# A nanobody interface with a mechanosensitive channel protein

The target is a protein of the mechanosensitive ion channel family from Pseudomonadota, and the sequence shown may be a single domain of it.

Target sequence: DHRPLYIPNSVFSSISVENPGRMTNRRIETELGLRYEDSDKVGVIVEDIRTMLQQNDKIDTKQTLLVYFNQFADSSLNIMEYCFTKTTVWAEWLDSQQEVYLKMIDIVHQNGADFAFPSQTVYIEKSSPVSP

Starting nanobody (VHH) sequence: DVQLVESGGGLVQPGGSLRLSCAASGFTSSIYLMGWFRQAPGKEREFIGAIFWRDGKPFYAVSVKGRFTISRDNSKNTLYLQMNSLRPEDTAVYYCAAERDVPRGGGLAESYWGQGTLVTVSS

In silico complex, binder last:
């Protein structure tokens, strides 16, 4: 088994907590780009995604689990997501990754936000081009 | 494989500072991420912060941002945690972790954990 034994609450007094030492896991790592107009929703979306991962029985919550708004990009507000599945089986990992991605999409939409796409500002003049 | 050894823990008064070190040895050339976690008695392990090893970009948990700083010395394969303005709730065993990629593994990664170093904050 590539995972450590559970550390029961009774281990508190012994404090010789066994850490995992070495584990082999499969990582789910991605980045979501939200529209700048949804900036007021980014915080809730981050927390909802983190909660979804923490409650997902396919995710190893004893390993690294990061969900953060980490970048103002050119056309998007970027949320990074980084976690590990409990399974090391390639096909099961693909299934888990798809489930996570679909749930992340649902969370974005449920909060009234949407994904960004490249944009630019176009200035249109109603009169002659030589008239500032 | 990768071995991680934490040091620098101890007893400190509230408001004080400590610096933790984590020396990595063994096969370290493909380390992707290193970070710090802590576990207080009776609680689940809590993320503190991490650095992506290639670019040195740090990430911090909200609970410690502004008080803790993560840095690295790439030439010594050593990760540091500078803890300032310590509070009793920072009392925990602090663990260093490293993750490295398995080439062509479809997201497969190996995680390595140190044995931990105890930090006690009390008057």
């Amino acid at each position: 088994d590539h995972r450590p034994l559970y550390i029961p609450n009774s281990v508190f007094s012994s404090i010789s907590v066994e850490n995992p030492g070495r584990m082999t896991n499969r990582r789910i790592e991605t980045e979501l780009g939200l529209r700048y107009e949804d900036s007021d929703k980014v915080g809730v979306i981050v927390e909802d995604i983190r909660t979804m991962l923490q409650q997902n029985d396919k995710i190893d919550t004893k390993q690294t689990l990061l969900v953060y708004f980490n970048q103002f990009a050119d056309s998007s507000l970027n949320i990074m997501e980084y976690c590990f599945t409990k399974t090391t089986v390639w096909a099961e990992w693909l299934d888990s990754q798809q489930e996570v991605y679909l749930k992340m999409i649902d969370i974005v939409h449920q909060n009234g936000a949407d994904f960004a796409f490249p944009s630019q500002t176009v200035y249109i003049e109603k009169s002659s081009p030589v008239s500032p | 494989d990768v071995q991680l050894v934490e040091s620098g823990g101890g007893l400190v008064q509230p408001g004080g500072s400590l610096r933790l070190s984590c020396a990595a040895s063994g096969f370290t050339s493909s380390i992707y991420l290193m970070g710090w976690f802590r576990q207080a008695p009776g609680k689940e392990r809590e993320f503190i912060g991490a650095i992506f090893w290639r670019d040195g970009k740090p990430f911090y948990a909200v609970s410690v941002k502004g008080r803790f700083t993560i840095s690295r010395d790439n030439s010594k394969n050593t990760l540091y945690l500078q803890m300032n303005s310590l509070r009793p709730e920072d009392t925990a065993v602090y663990y260093c972790a490293a993750e490295r990629d398995v080439p062509r593994g479809g997201g497969l990664a190996e995680s390595y954990w140190g044995q931990g170093t105890l930090v006690t904050v009390s008057s």

Numbering is sequential along each chain and follows no antibody scheme. The site on the target is built mostly from strands. One stretch runs from Arg22 to Glu29, while others present Leu66, Tyr68, Asn70, Met80, Tyr82 and Phe84. Loop residues, including Lys62 to Leu65, and the helical residues Trp90 and Trp93 complete it.

In the starting complex, the binder's CDR3 pairs backbone to backbone with target Met23, Asn25 and Arg27, while aromatic side chains from CDR1, CDR2 and the framework cover neighbouring surface. Each step mutates the parent sequence, meaning the best design so far. However plausible they look, all structures and binding effects here are computed predictions, not measurements.

## 1. G106P

Assuming the binder acquires G106P, the complex is predicted to be about as stable as before. Gly106, in CDR3, hydrogen-bonds through its backbone to target Arg26. Proline keeps that bond and rests its ring against target Trp90 and Trp93. The added contact brings no clear benefit, and the parent sequence is unchanged.

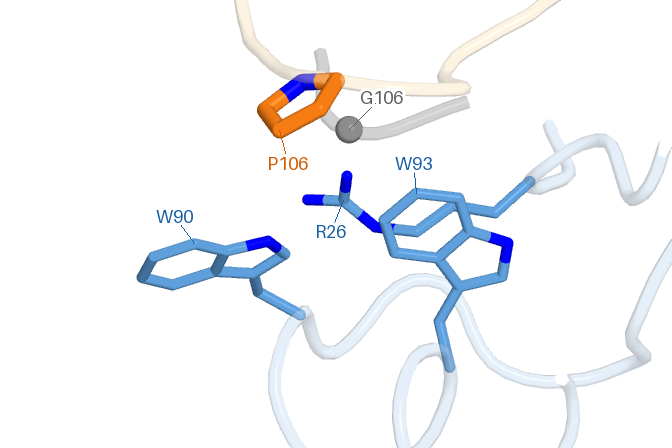
G106P beside target Arg26, Trp90 and Trp93, with the old residue in gray, the new one in orange and target residues in blue. In every panel, a dashed line is a polar contact in that particular model; the description keeps to bonds found in a majority of the models.

## 2. G106L+G107Y+A109S

It seems from the prediction that the G106L+G107Y+A109S variant binds less strongly than the parent sequence. The original CDR3 residues make backbone hydrogen bonds to target Arg26, Arg27 and Asn25 respectively, and binder Ala109 also touches target Phe84. The variant cannot be placed reliably on the target. Two bulky replacements for glycine may disrupt the strand pairing, but no single mutation can be blamed, and none is kept.

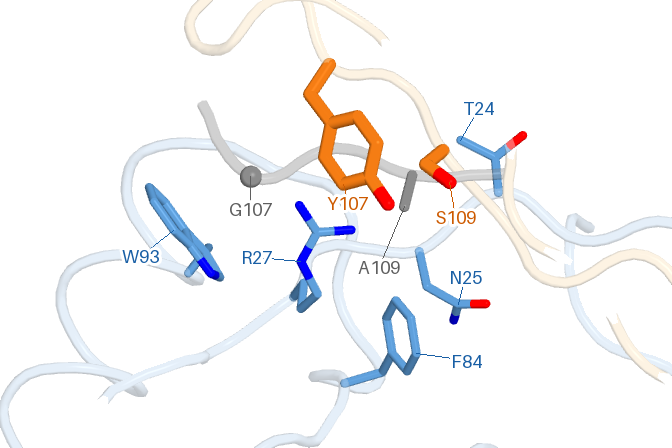
A109S and G107Y laid onto the parent sequence's pose, near target Thr24, Asn25, Arg27, Phe84 and Trp93.

## 3. S111R

The variant assessed here is S111R, and its predicted binding is on par with that of the parent sequence. Ser111, in CDR3, pairs with the backbone of target Met23. Arginine preserves the pairing, hydrogen-bonds to target Gln63 and lies against target Phe84. A long, flexible side chain appears to fit without offering an advantage, so serine stays.

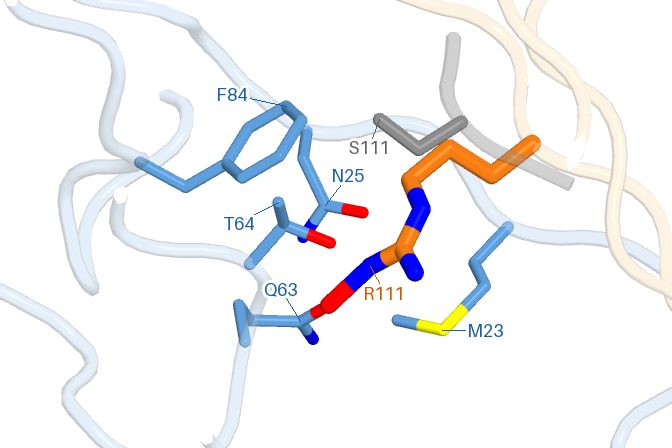
S111R with target Met23, Asn25, Gln63, Thr64 and Phe84.

## 4. S111F

If S111F were made, binding would probably be compromised, according to the prediction. Where serine pairs with target Met23, the phenylalanine variant has no dependable modelled arrangement. Since arginine is tolerated, size alone is an unlikely cause. A rigid ring may be unable to bend away from its neighbours as arginine can. The mutation is dropped.

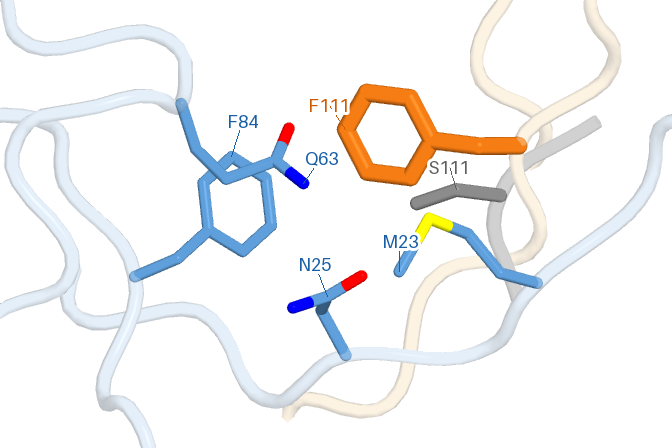
S111F with target Met23, Asn25, Gln63 and Phe84.

## 5. G107I

Should the binder carry G107I, its affinity is expected to fall. Gly107, in CDR3, pairs with the backbone of target Arg27, and with isoleucine the binder's placement becomes uncertain. Together with step 2, this suggests that the position has little room for a side chain, or needs a backbone shape that glycine adopts easily. Glycine is retained.

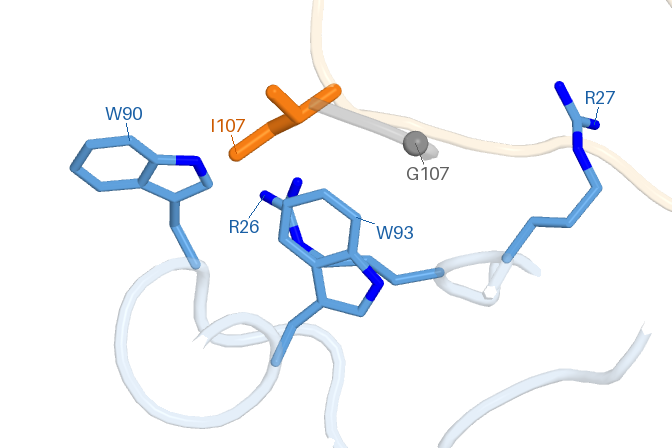
G107I laid onto the parent sequence's pose, near target Arg26, Arg27, Trp90 and Trp93.

## 6. F59Y

Assuming the binder acquires F59Y, the complex is predicted to be more stable. Phe59, in CDR2, contacts target Met80. Tyrosine keeps that contact, also lies against target Tyr68 and Asn70, and hydrogen-bonds to the asparagine. A ring tipped with a hydroxyl seems well matched to a hydrophobic patch with a polar edge. Elsewhere, binder Leu108 loses contact with target Thr24. F59Y enters the parent sequence.

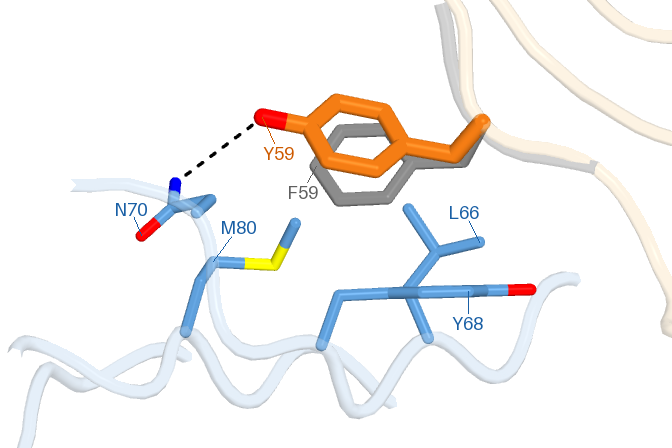
F59Y with target Leu66, Tyr68, Asn70 and Met80, the previous binder laid onto the new pose.

## 7. Y32R+Y59F+S111R

The Y32R+Y59F+S111R variant seems, as modelled, to bind less strongly than the parent sequence. Tyr32, in CDR1, lies against target Arg27, Glu29 and Tyr82 and hydrogen-bonds to the glutamate. Arginine forms a salt bridge with that glutamate, but gives up the aromatic packing and brings a positive charge close to target Arg27.

Binder Phe59 touches target Leu66 and Tyr68 but lacks the bond to Asn70, while binder Arg111 keeps its backbone pairing and bonds to target Gln63. Binder Asp1 and Leu108 regain contacts with target Arg22 and Thr24. Step 6 suggests that Y59F explains some of the loss, but the share of Y32R is unknown. The set is discarded.

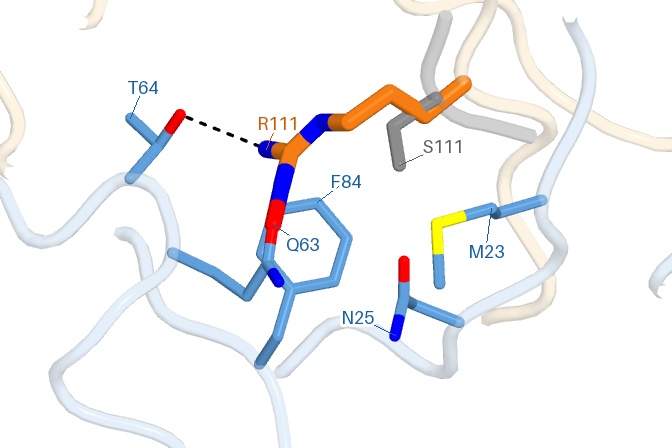
S111R in the combined variant, with target Met23, Asn25, Gln63, Thr64 and Phe84.

## 8. R104N

For the R104N variant, computed binding is on par with that of the parent sequence. Neither arginine nor asparagine at this CDR3 position holds a lasting contact with the target. In the binder's framework, Asp1 gains a salt bridge to target Arg22, Gln39 a bond to the backbone of target Glu18, and Tyr95 a contact with target Val17, all without net benefit. Arginine stays.

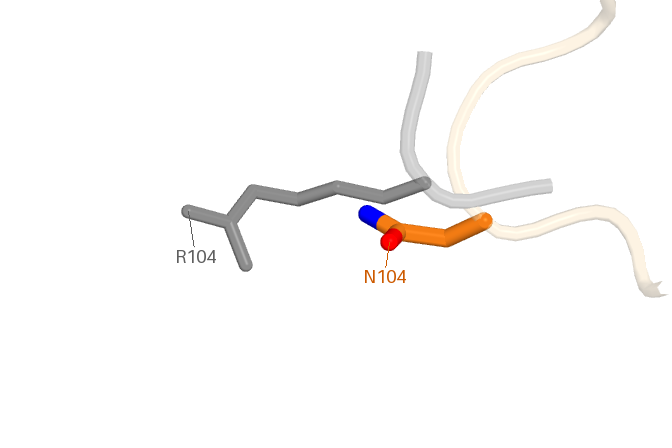
R104N, the previous binder laid onto the new pose, with no target residue near enough to draw.

## 9. D101Q

If D101Q were made, predicted binding would be essentially untouched. Asp101, in CDR3, forms a salt bridge with target Arg27, which glutamine only grazes. Binder Trp113 meanwhile gains contact with target Gly21. The bridge may be worth little, as often happens when water competes for the charges, or its loss may be offset. The parent sequence stands.

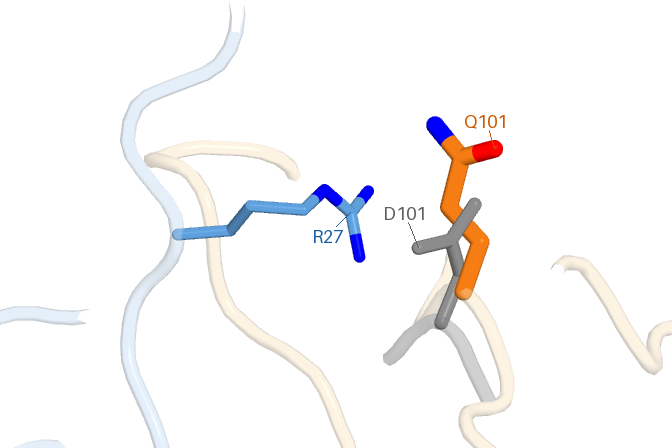
D101Q beside target Arg27.

## 10. Y59I

Should the binder carry Y59I, its affinity is predicted to fall. Isoleucine still touches target Tyr68 and Met80 but loses both the packing and the hydrogen bond with Asn70. The binder also shifts: its Phe37 and Phe52 leave target Gln63 and Leu66, while its Asp1 and Leu108 pick up target Arg22 and Thr88. With phenylalanine and isoleucine both behind tyrosine, hydrophobicity alone appears insufficient here. Tyrosine is kept.

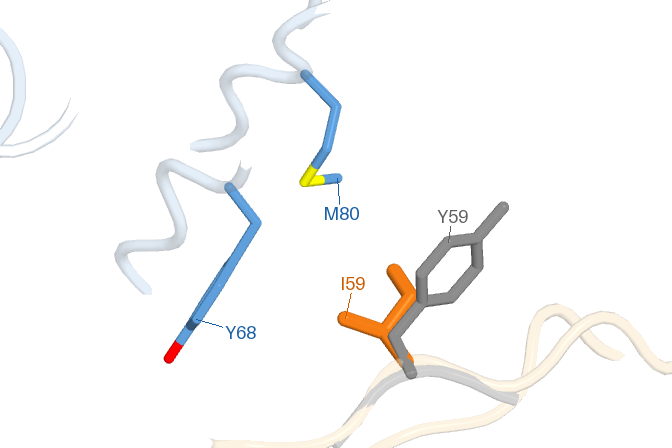
Y59I with target Tyr68 and Met80, the previous binder laid onto the new pose.

## 11. L108Y

Assuming the binder acquires L108Y, the complex is expected to be about as stable as before. Leu108, in CDR3, rests against target Arg26, whereas tyrosine rests against target Thr24. Binder Asp1 and Trp113 gain contacts with target Arg22 and Pro20. This looks like an even exchange, and leucine remains.

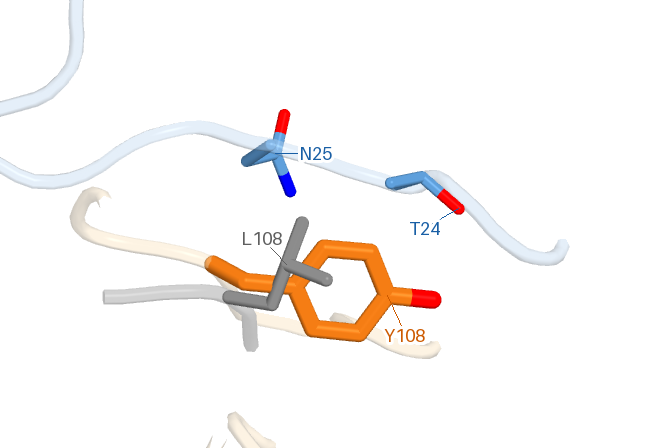
L108Y with target Thr24 and Asn25, the previous binder laid onto the new pose.

## 12. A109T

It seems from the prediction that the A109T variant binds more strongly than the parent sequence. Ala109, in CDR3, pairs with the backbone of target Asn25 and touches target Phe84. Threonine keeps both interactions and adds a hydrogen bond to target Arg27. Binder Asp1 and Trp113 also gain contacts with target Arg22 and Gly21. Threonine is beta-branched and favors extended backbones, which plausibly suits this paired segment. A109T joins F59Y in the parent sequence.

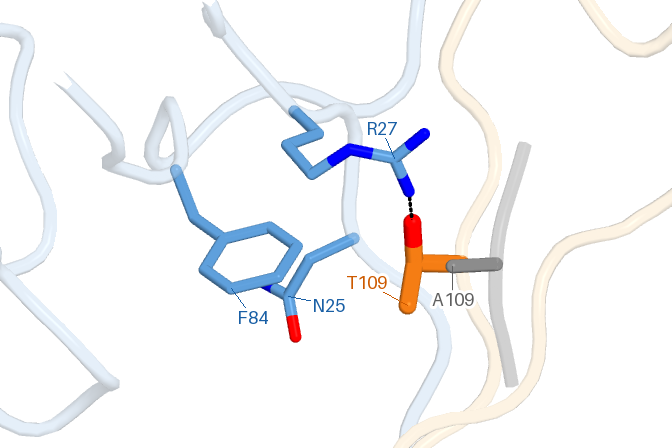
A109T with target Asn25, Arg27 and Phe84, the previous binder laid onto the new pose.

## 13. T109S

Here the variant assessed is T109S, and its predicted binding is weaker than that of the parent sequence. Serine retains the interactions with target Asn25, Arg27 and Phe84. Binder Glu99 even gains packing against target Tyr82, and binder Ser111 a bond to target Asn25, so the contacts do not explain the loss. Since alanine and serine both trail threonine, its branched shape may matter, through snugger packing or strand preference. Threonine stays.

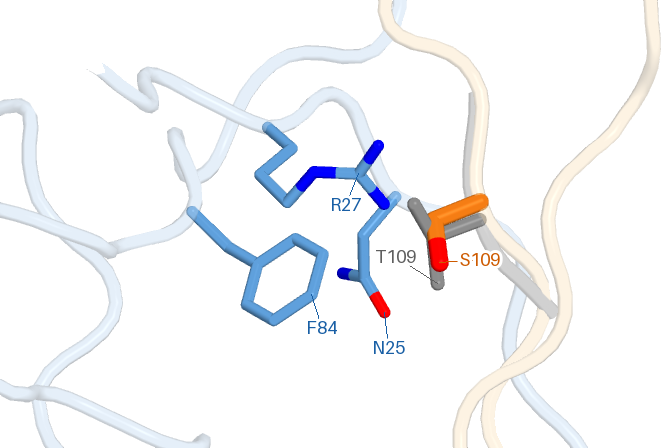
T109S with target Asn25, Arg27 and Phe84.

## 14. L108E+T109A+S111R

If L108E+T109A+S111R were made, predicted binding would be severely compromised. Binder Glu108 keeps leucine's contact with target Arg26, adds a salt bridge to it and touches target Thr24. Binder Ala109 keeps its backbone pairing but loses target Arg27 and Phe84. Binder Arg111, also still paired, bonds to target Gln63 and Thr64.

The effects spread. Binder Leu33, Arg45 and Gly105 lose their contacts with target Thr64, Lys62 and Arg26 respectively, although binder Tyr59 gains target Leu66, and binder Glu99 adds a salt bridge to target Arg27 and packing against Tyr82. Removing threonine probably contributes, but the large loss cannot be assigned to one mutation. New salt bridges evidently do not guarantee a better design, and the parent sequence stands.

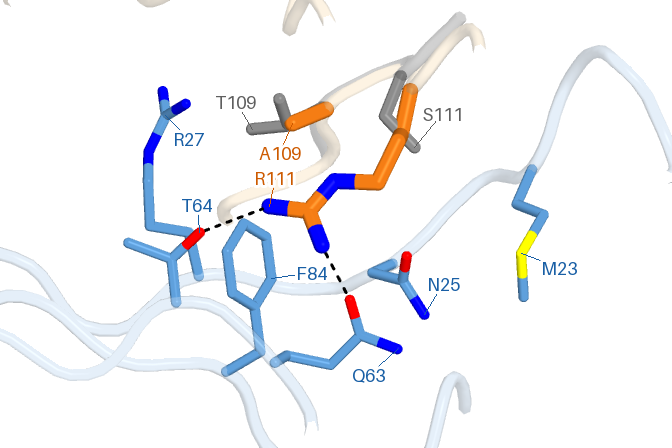
S111R and T109A with target Met23, Asn25, Arg27, Gln63, Thr64 and Phe84.

## 15. S30G+R104G+G106P

Should the binder carry S30G+R104G+G106P, its affinity is predicted to rise. Position 30, in CDR1, has no persistent target contact before or after. In CDR3, Gly104 makes a backbone hydrogen bond to target Arg26 that arginine does not. Binder Pro106 keeps its own bond to that residue and adds contact with target Trp90 and Trp93, while binder Leu108 gains target Thr24 and Thr88.

Glycine may let the loop turn toward the target while proline stiffens it. However, G106P alone is neutral in the earlier background of step 1, so the credit belongs to the set. All three mutations are kept.

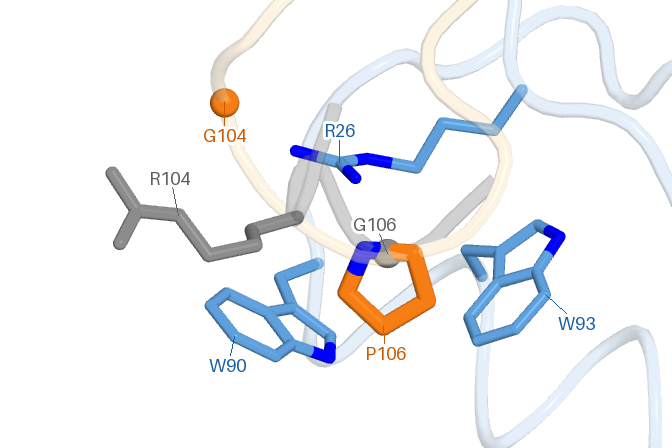
G106P and R104G with target Arg26, Trp90 and Trp93.

## The best design and what the target favors

The best design of the series carries S30G+F59Y+R104G+G106P+A109T. It is predicted to bind far better than the starting nanobody, and its interface is modelled with confidence.

Final sequence: DVQLVESGGGLVQPGGSLRLSCAASGFTSGIYLMGWFRQAPGKEREFIGAIFWRDGKPYYAVSVKGRFTISRDNSKNTLYLQMNSLRPEDTAVYYCAAERDVPGGPGLTESYWGQGTLVTVSS

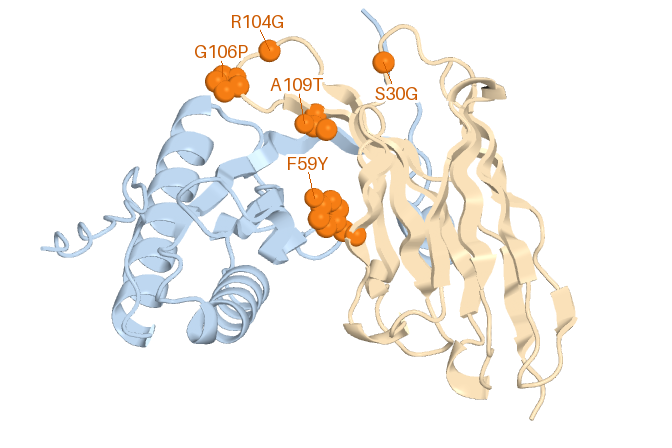
The whole final complex, with the target in pale blue, the binder in pale orange and the side chains that differ from the start as orange spheres.

The predictions favor a CDR3 that lies along the target's strand, with binder positions 107, 109 and 111 pairing to target Arg27, Asn25 and Met23. Among the residues tried, they prefer glycine at 107 and threonine at 109, and accept serine or arginine at 111 and leucine or tyrosine at 108. Just before this segment, binder Gly104 and Pro106, favored in combination with Gly30, fit the loop against target Arg26 and the two tryptophans.

On the neighbouring strands, the predictions favor tyrosine at binder position 59, where it covers target Tyr68 and Met80 and bonds to Asn70. Binder Tyr32, Leu33, Phe47 and Phe52 supply further hydrophobic cover, and binder Glu99 bonds to target Thr64 and Tyr82, though none of these is varied alone.

The changes to avoid are bulk at binder position 107, phenylalanine at 111, a smaller residue than threonine at 109 and a purely hydrophobic side chain at 59. Added salt bridges are no dependable route to stronger predicted binding. This target appears to favor intact backbone pairing, supported by side chains that both pack and hydrogen-bond.